Designing a nanobody against the Klebsiella pneumoniae lipase secretion chaperone

Target, the lipase secretion chaperone of Klebsiella pneumoniae: MRTALVGAEATQRLETLDIQRNAWQQRVTGYLNQRDEVLHSNMSDNAKKQAIQQLRQQQISSSQEQLRLRTFETVHDQGGELP

Starting nanobody, numbered sequentially along the chain: QVQLVESGGGLVQAGGSLRLSCAASGNISENVLIGWYRQTPGSQRELVATINARGLDHAGNTNYVDSVKGRFTISGDNAKNTVYLQMSSLKPEDTAVYYCNLLDFEGPPFDAGAYWGQGTQVTVSS

In silico complex, binder last:
Amino acid sequence: MRTALVGAEATQRLETLDIQRNAWQQRVTGYLNQRDEVLHSNMSDNAKKQAIQQLRQQQISSSQEQLRLRTFETVHDQGGELP
Amino acid sequence: QVQLVESGGGLVQAGGSLRLSCAASGNISENVLIGWYRQTPGSQRELVATINARGLDHAGNTNYVDSVKGRFTISGDNAKNTVYLQMSSLKPEDTAVYYCNLLDFEGPPFDAGAYWGQGTQVTVSS
């Protein structure tokens, strides 16, 4: 019983570490999920554009990050998987 | 310590073809997205195409911006650590410096994005 409990905790910690091993990748995934919620809402097209621009500004500190984020958006919108 | 070298650019008439090469060297991780980008003077670099090196095989997930779909093909040769952009039906609007970039999902994203080569000039005359 004790070995099973320790194994379950170690397994959960390893899964948590895998999810968090790339904090930037997790931040991008969270952004893309929030963006999907905006795009699928019943807001006007202009309101959607403004909301997404605000989401981008909250995530992005540099022009190079902006280029990478737009790359991830393109892959995501075409149904591709990010590695 | 990843180095990327673009080659294959040149002057070509509209409707012509070129193949660009992006040769990678150094310690390259297995989980990378490789992209071709282009830039005209006074503008930001823009994405052209991507290839996911971790896909089902070397022809894994590829993605293209609308302006090049059907005309450009991105592909890879794992044995040579090289990614290609086959460009066909070239238009004067395709004139730009073309760069490749490697996005490494197993290391810091800023370091992966910091390695741009000098680029290769593509000039399409009318």

All structures and binding effects described here are computed predictions, not experimental measurements.

1. The first mutant swaps binder Phe105 to Ile and Phe110 to Tyr: predicted binding goes down. Both sit in CDR3, the third binding loop, where one swap removes an aromatic ring and the other adds a hydroxyl. Neither this mutant nor the starting design can be placed reliably on the target, so contacts cannot explain the drop. The starting design remains the current lead.

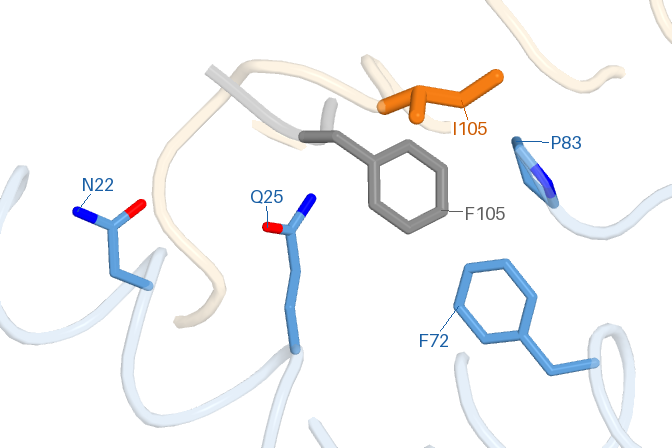
Phe105 to Ile near target Asn22, Gln25, Phe72 and Pro83, with the old side chain gray, the new one orange and target residues blue. In every panel, a dashed line is a polar contact in that particular model; the text goes by what most predictions agree on, which may be fewer bonds.

2. On this prediction, swapping Leu33 to Lys in CDR1 and Pro109 to Tyr in CDR3 would make binding weaker. A charge replaces a hydrophobic side chain, and a large aromatic replaces a backbone-stiffening proline. The binder's position is still uncertain, so the cause is unclear. Neither swap is kept.

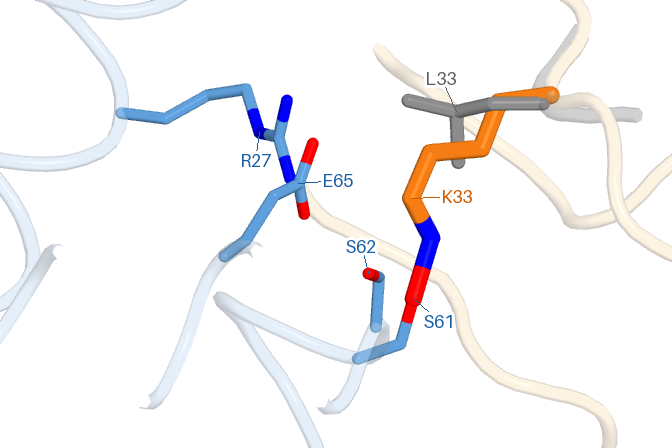
Leu33 to Lys, with target Arg27, Ser61, Ser62 and Glu65.

3. Within the binder, changing Leu33 to Arg and, in CDR2, Arg54 to Asn decreases predicted affinity for the target. Again there is no dependable complex to inspect. Two weaker mutants now share a positive charge at position 33, which hints that leucine suits it better, although each carries a second swap. The current lead stands.

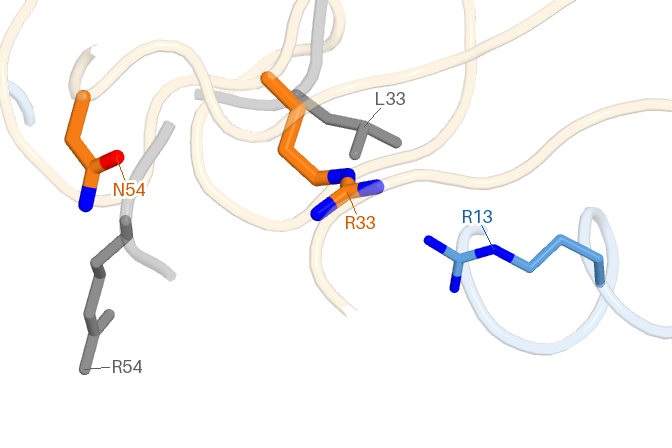
Leu33 to Arg and Arg54 to Asn, with target Arg13.

4. Take Val32 to Lys in CDR1 with Ala112 to Pro in CDR3: predicted binding goes up. The nanobody now settles into a credible position on the target. Lys32 only grazes target Pro83, and Pro112 has no lasting partner, so direct contacts explain little. Proline may steady the loop in a useful shape, but the two effects cannot be separated. This mutant becomes the current lead.

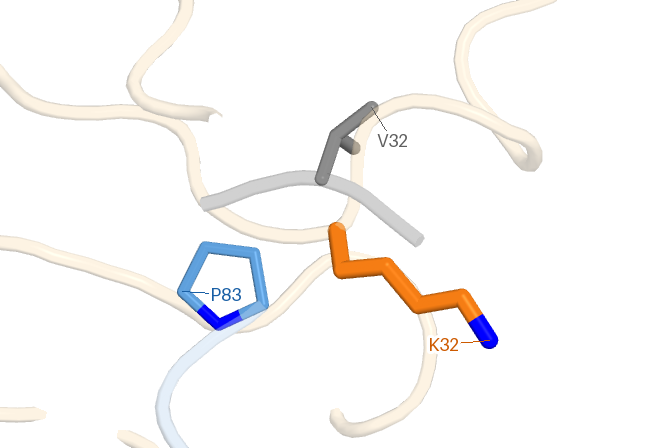
Val32 to Lys, with target Pro83.

5. As modelled, Gly107 to Pro and Pro109 to Val in CDR3 would leave binding about the same. Gly107 brushes target Arg68, whereas Pro107 rests against target Gln20. Meanwhile, Val109 gives up the contact that Pro109 makes with target Trp24. The gain and loss may offset each other, and the swaps are not carried forward.

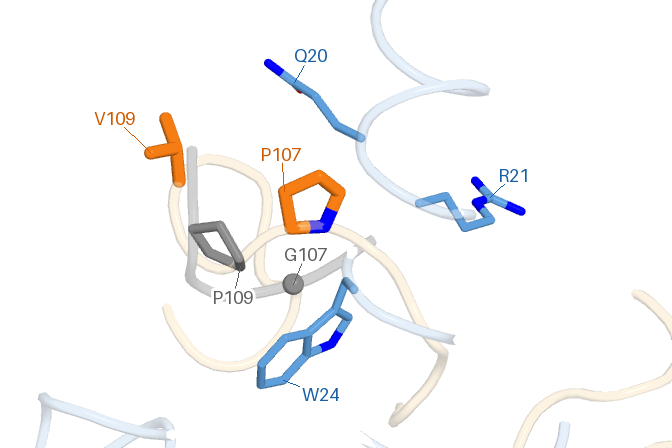
Gly107 to Pro and Pro109 to Val, with target Gln20, Arg21 and Trp24.

6. Changing binder Leu33 to Ile and Pro108 to Gly sharply decreases predicted affinity. In the current lead, Leu33 lies against target Pro83, and Pro108 in CDR3 lightly touches target Glu65 and Arg68. The mutant has no reliable placement. Isoleucine branches closer to the backbone and may fit less well, while glycine may loosen the loop. Either could be responsible, and both are dropped.

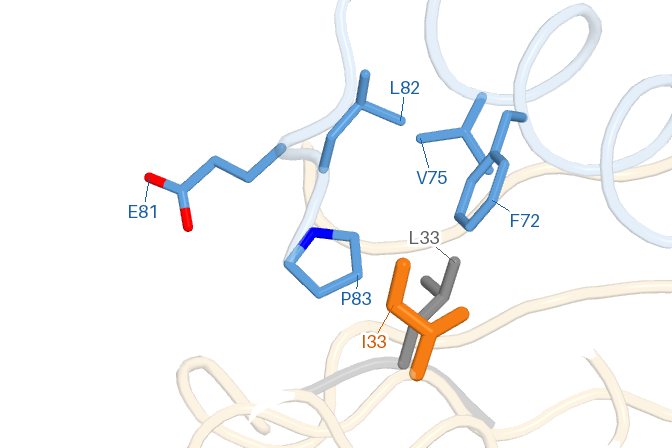
Leu33 to Ile, with target Phe72, Val75, Glu81, Leu82 and Pro83.

7. Consider Asp104 to Ser with Pro109 to Asp, both in CDR3: predicted binding stays put. Ser104 loses the aspartate's contact with target Pro83 but keeps the hydrogen bond to target Arg68, plausibly because that bond uses the backbone. Asp109 leaves target Trp24 and only skims target Gln20. The current lead is unchanged.

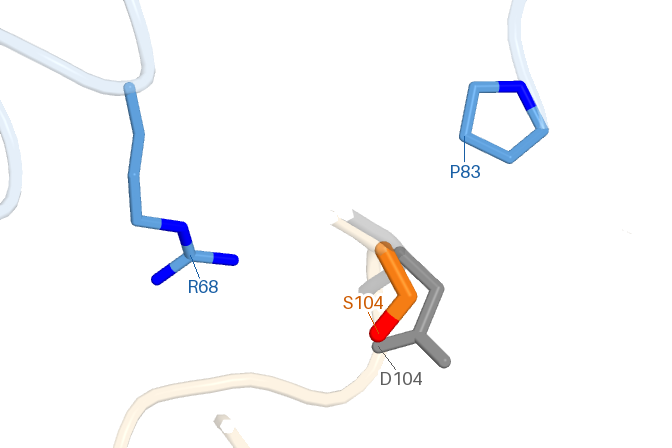
Asp104 to Ser, with target Arg68 and Pro83.

8. On this prediction, Glu106 to Lys and Phe110 to Leu in CDR3 would make little difference to binding. Position 106 trades a faint contact with target Arg21 for a closer one with target Gln25, and position 110 loses its hold on target Leu17. Elsewhere, binder Asp104 gains a salt bridge to target Arg21 but leaves target Pro83, and binder Phe105 parts from target Trp24. These rearrangements appear to balance, and neither swap is kept.

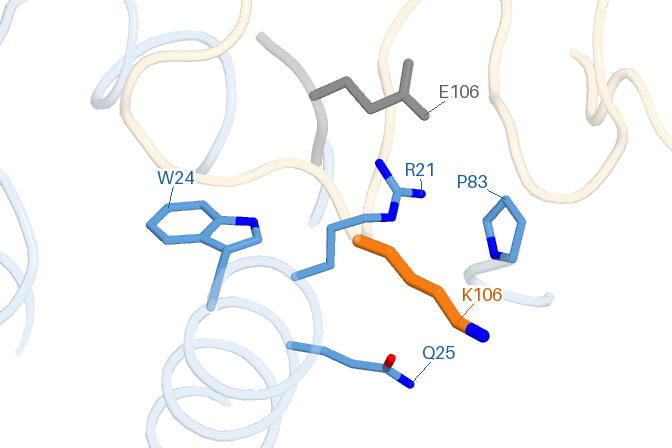
Glu106 to Lys, with target Arg21, Trp24, Gln25 and Pro83.

9. Within the binder's CDR3, changing Phe105 to Ser and Ala114 to Leu scarcely alters predicted affinity. The phenyl ring nestles among target Arg21, Trp24, Gln25, Val28, Phe72 and Pro83, whereas serine makes only glancing contacts. Binder Asp104 also loses target Pro83. Leu114 keeps alanine's contact with target Gln64 and reaches target Arg68. Either leucine compensates, or the ring contributes less than its many neighbors suggest. The current lead stays.

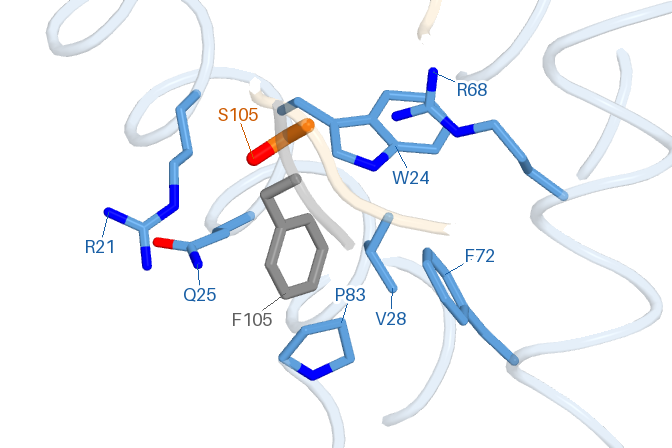
Phe105 to Ser, with target Arg21, Trp24, Gln25, Val28, Arg68, Phe72 and Pro83.

10. Take Thr50 to Ile in CDR2 with Leu103 to Ile in CDR3: predicted binding holds about level. The more hydrophobic Ile50 keeps threonine's contact with target Val75 and adds target Thr71 and Thr74. Ile103 retains target Thr71 and Phe72 but loses target Arg68, and the binder's framework residue Leu47 leaves target Thr71. Packing seems merely redistributed along the target helix, and the swaps are set aside.

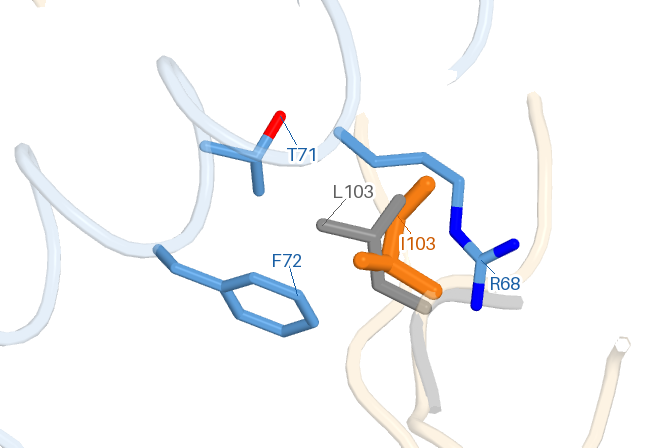
Leu103 to Ile, with target Arg68, Thr71 and Phe72.

11. As computed, Leu102 to Met and Ala114 to Ile in CDR3 would make binding weaker. In the current lead, Leu102 has no persistent target contact and Ala114 sits against target Gln64. The mutant cannot be placed with confidence. Leucine at 114 is tolerated in mutant 9, so bulk alone is an unlikely cause; isoleucine's branching or methionine's effect on the loop may matter. Both swaps are discarded.

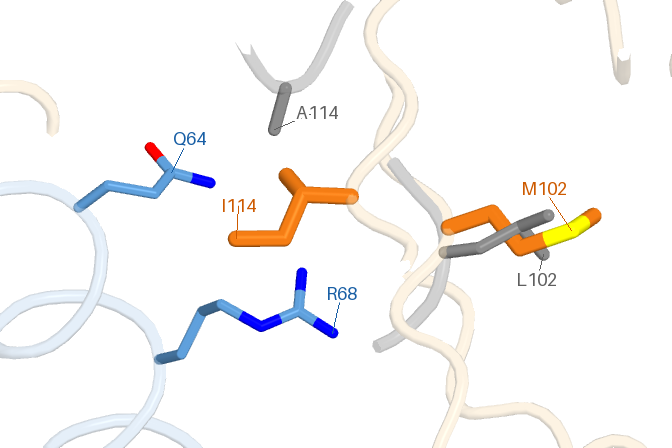
Ala114 to Ile and Leu102 to Met, with target Gln64 and Arg68.

12. Changing binder Leu103 to Ile and Pro109 to Arg leaves expected affinity much as it is. Of leucine's partners, target Arg68, Thr71 and Phe72, isoleucine keeps only the last. Arg109 preserves the contact with target Trp24 but brings its positive charge near target Arg27. Neither apparent drawback shows in the outcome, and the current lead is retained.

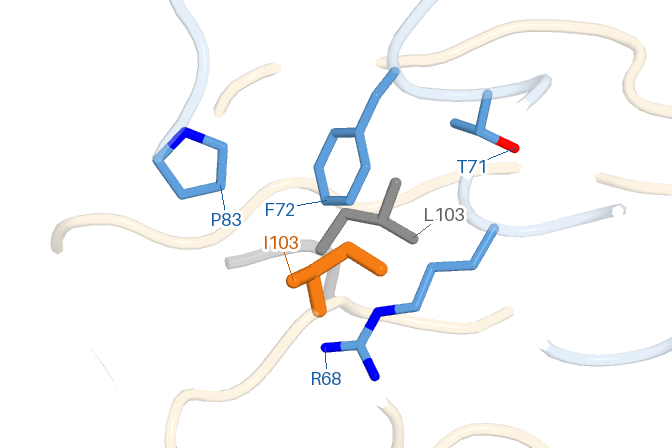
Leu103 to Ile, with target Arg68, Thr71, Phe72 and Pro83.

13. Consider Leu33 to Asn with Asp104 to Lys: predicted binding goes down. Both original residues lean on target Pro83, and Asp104 forms a backbone hydrogen bond to target Arg68. The mutant's placement is uncertain. Polar asparagine may suit the nonpolar patch poorly, or lysine may be repelled by the target's arginines. Neither is carried forward.

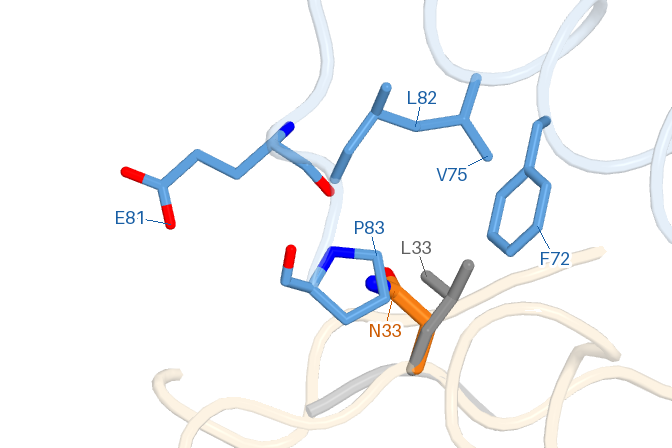
Leu33 to Asn, with target Phe72, Val75, Glu81, Leu82 and Pro83.

14. On this prediction, Asn52 to His in CDR2 and Glu106 to Gly in CDR3 would make binding stronger. Asparagine hardly reaches target Glu81, while the larger histidine ring lies against it. Position 106 just brushes target Arg21 both before and after. The gain may come from the ring's closer fit, from glycine's backbone freedom, or from both. This mutant becomes the current lead.

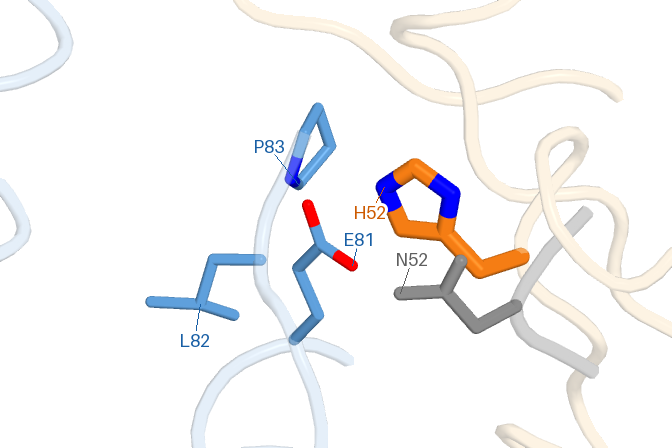
Asn52 to His, with target Glu81, Leu82 and Pro83.

15. Within the binder, changing His58 to Arg in CDR2 and Leu103 to Val greatly decreases predicted affinity. His58 has no stable target contact, but Leu103 fits against target Arg68, Thr71 and Phe72. The mutant no longer docks convincingly. Since isoleucine is tolerated at 103, the smaller valine may fail to fill the space, although Arg58 could also be responsible. The current lead stands.

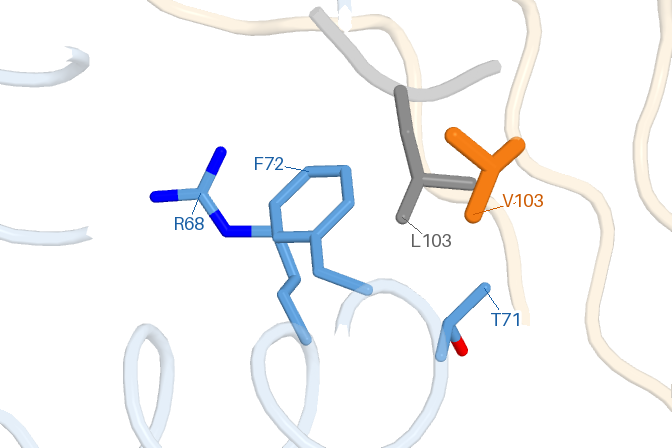
Leu103 to Val, with target Arg68, Thr71 and Phe72.

16. Take Phe105 to Asn with Ala114 to Asp: predicted binding goes up. Ala114 has no steady partner in the current lead, whereas Asp114 forms a salt bridge with target Arg68. Of the ring's broad contacts, Asn105 keeps only target Arg21. The binder shifts, so that its Gly106 and Gly107 make backbone hydrogen bonds to target Trp24, its Leu33 reaches target Val75, and its Leu103 leaves target Thr71. The new polar interactions plausibly outweigh the lost packing, though neither swap is tested alone. Both enter the current lead.

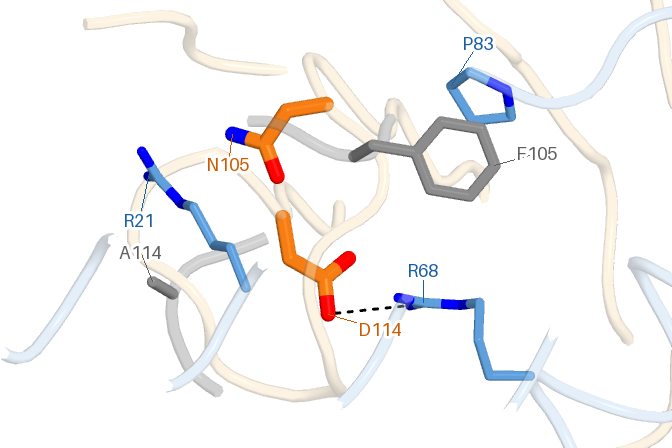
Phe105 to Asn and Ala114 to Asp, with target Arg21, Arg68 and Pro83.

17. As modelled, Glu30 to Ser in CDR1 and Gly113 to Asp in CDR3 would make binding much weaker. Position 30 has no regular target contact in either form, and Asp113 loses glycine's light touch on target Arg21. The binder shifts again: its Asn105 and Pro108 leave target Arg21, and its Leu33 leaves target Val75. Binder Asn63 and Asn105 gain hydrogen bonds to target Gln78 and Trp24, respectively, and binder Leu103 regains target Thr71, apparently without making up the loss. The loop may need glycine's flexibility at 113. Neither swap is kept.

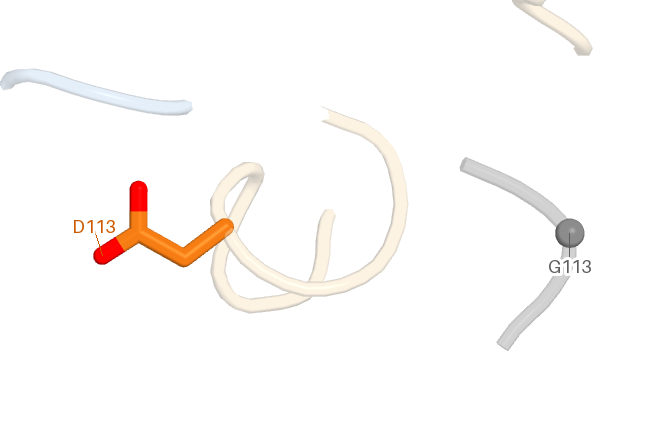
Gly113 to Asp, with no target residue close enough to be drawn.

The best design overall is mutant 16, which combines Val32 to Lys, Asn52 to His, Phe105 to Asn, Glu106 to Gly, Ala112 to Pro and Ala114 to Asp. It is predicted to bind far better than the starting nanobody, with moderate confidence in the modelled interface.

Final sequence: QVQLVESGGGLVQAGGSLRLSCAASGNISENKLIGWYRQTPGSQRELVATIHARGLDHAGNTNYVDSVKGRFTISGDNAKNTVYLQMSSLKPEDTAVYYCNLLDNGGPPFDPGDYWGQGTQVTVSS

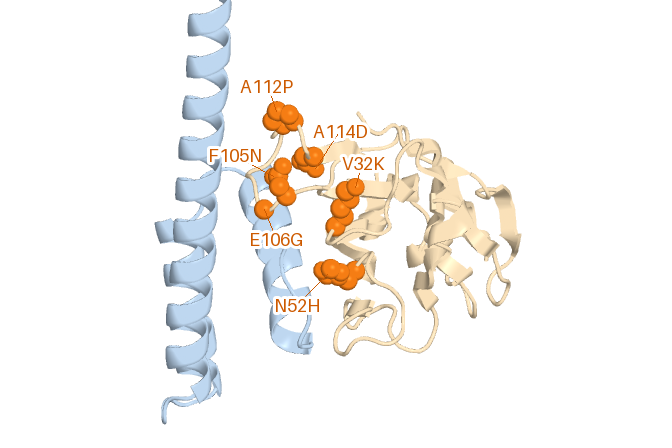
The final complex, with the target pale blue, the binder pale orange and side chains that differ from the start as orange spheres.

The predictions favor a binder that covers target Phe72, Val75 and Pro83 with hydrophobic side chains, here Leu33 and Leu103, helped by Thr50. The binder's framework extends this surface: Tyr37, Arg45 and Trp116 meet target Leu67, Tyr37 and Leu47 engage target Thr71, and Asn63 and Tyr64 reach target Gln78.

Around that patch, the models favor complementary charges. Binder Asp111 and Asp114 pair with target Arg21 and Arg68, respectively, and binder Arg54 pairs with target Glu81, against which binder His52 also rests. In CDR3, Gly106 and Gly107 offer backbone hydrogen bonds to target Trp24 while binder Pro108 and Pro109 lie against it. Position 109 tolerates several side chains, and position 105 need not be aromatic. Lys32 and Pro112 are favored as a pair, with the proline contacting target Leu17 in the final complex.

The predictions argue against replacing binder Leu33, shrinking Leu103 to Val, reversing the charge of Asp104, or swapping Pro108 to Gly or Gly113 to Asp. Each caution is an inference, because every one of these swaps is tested alongside another.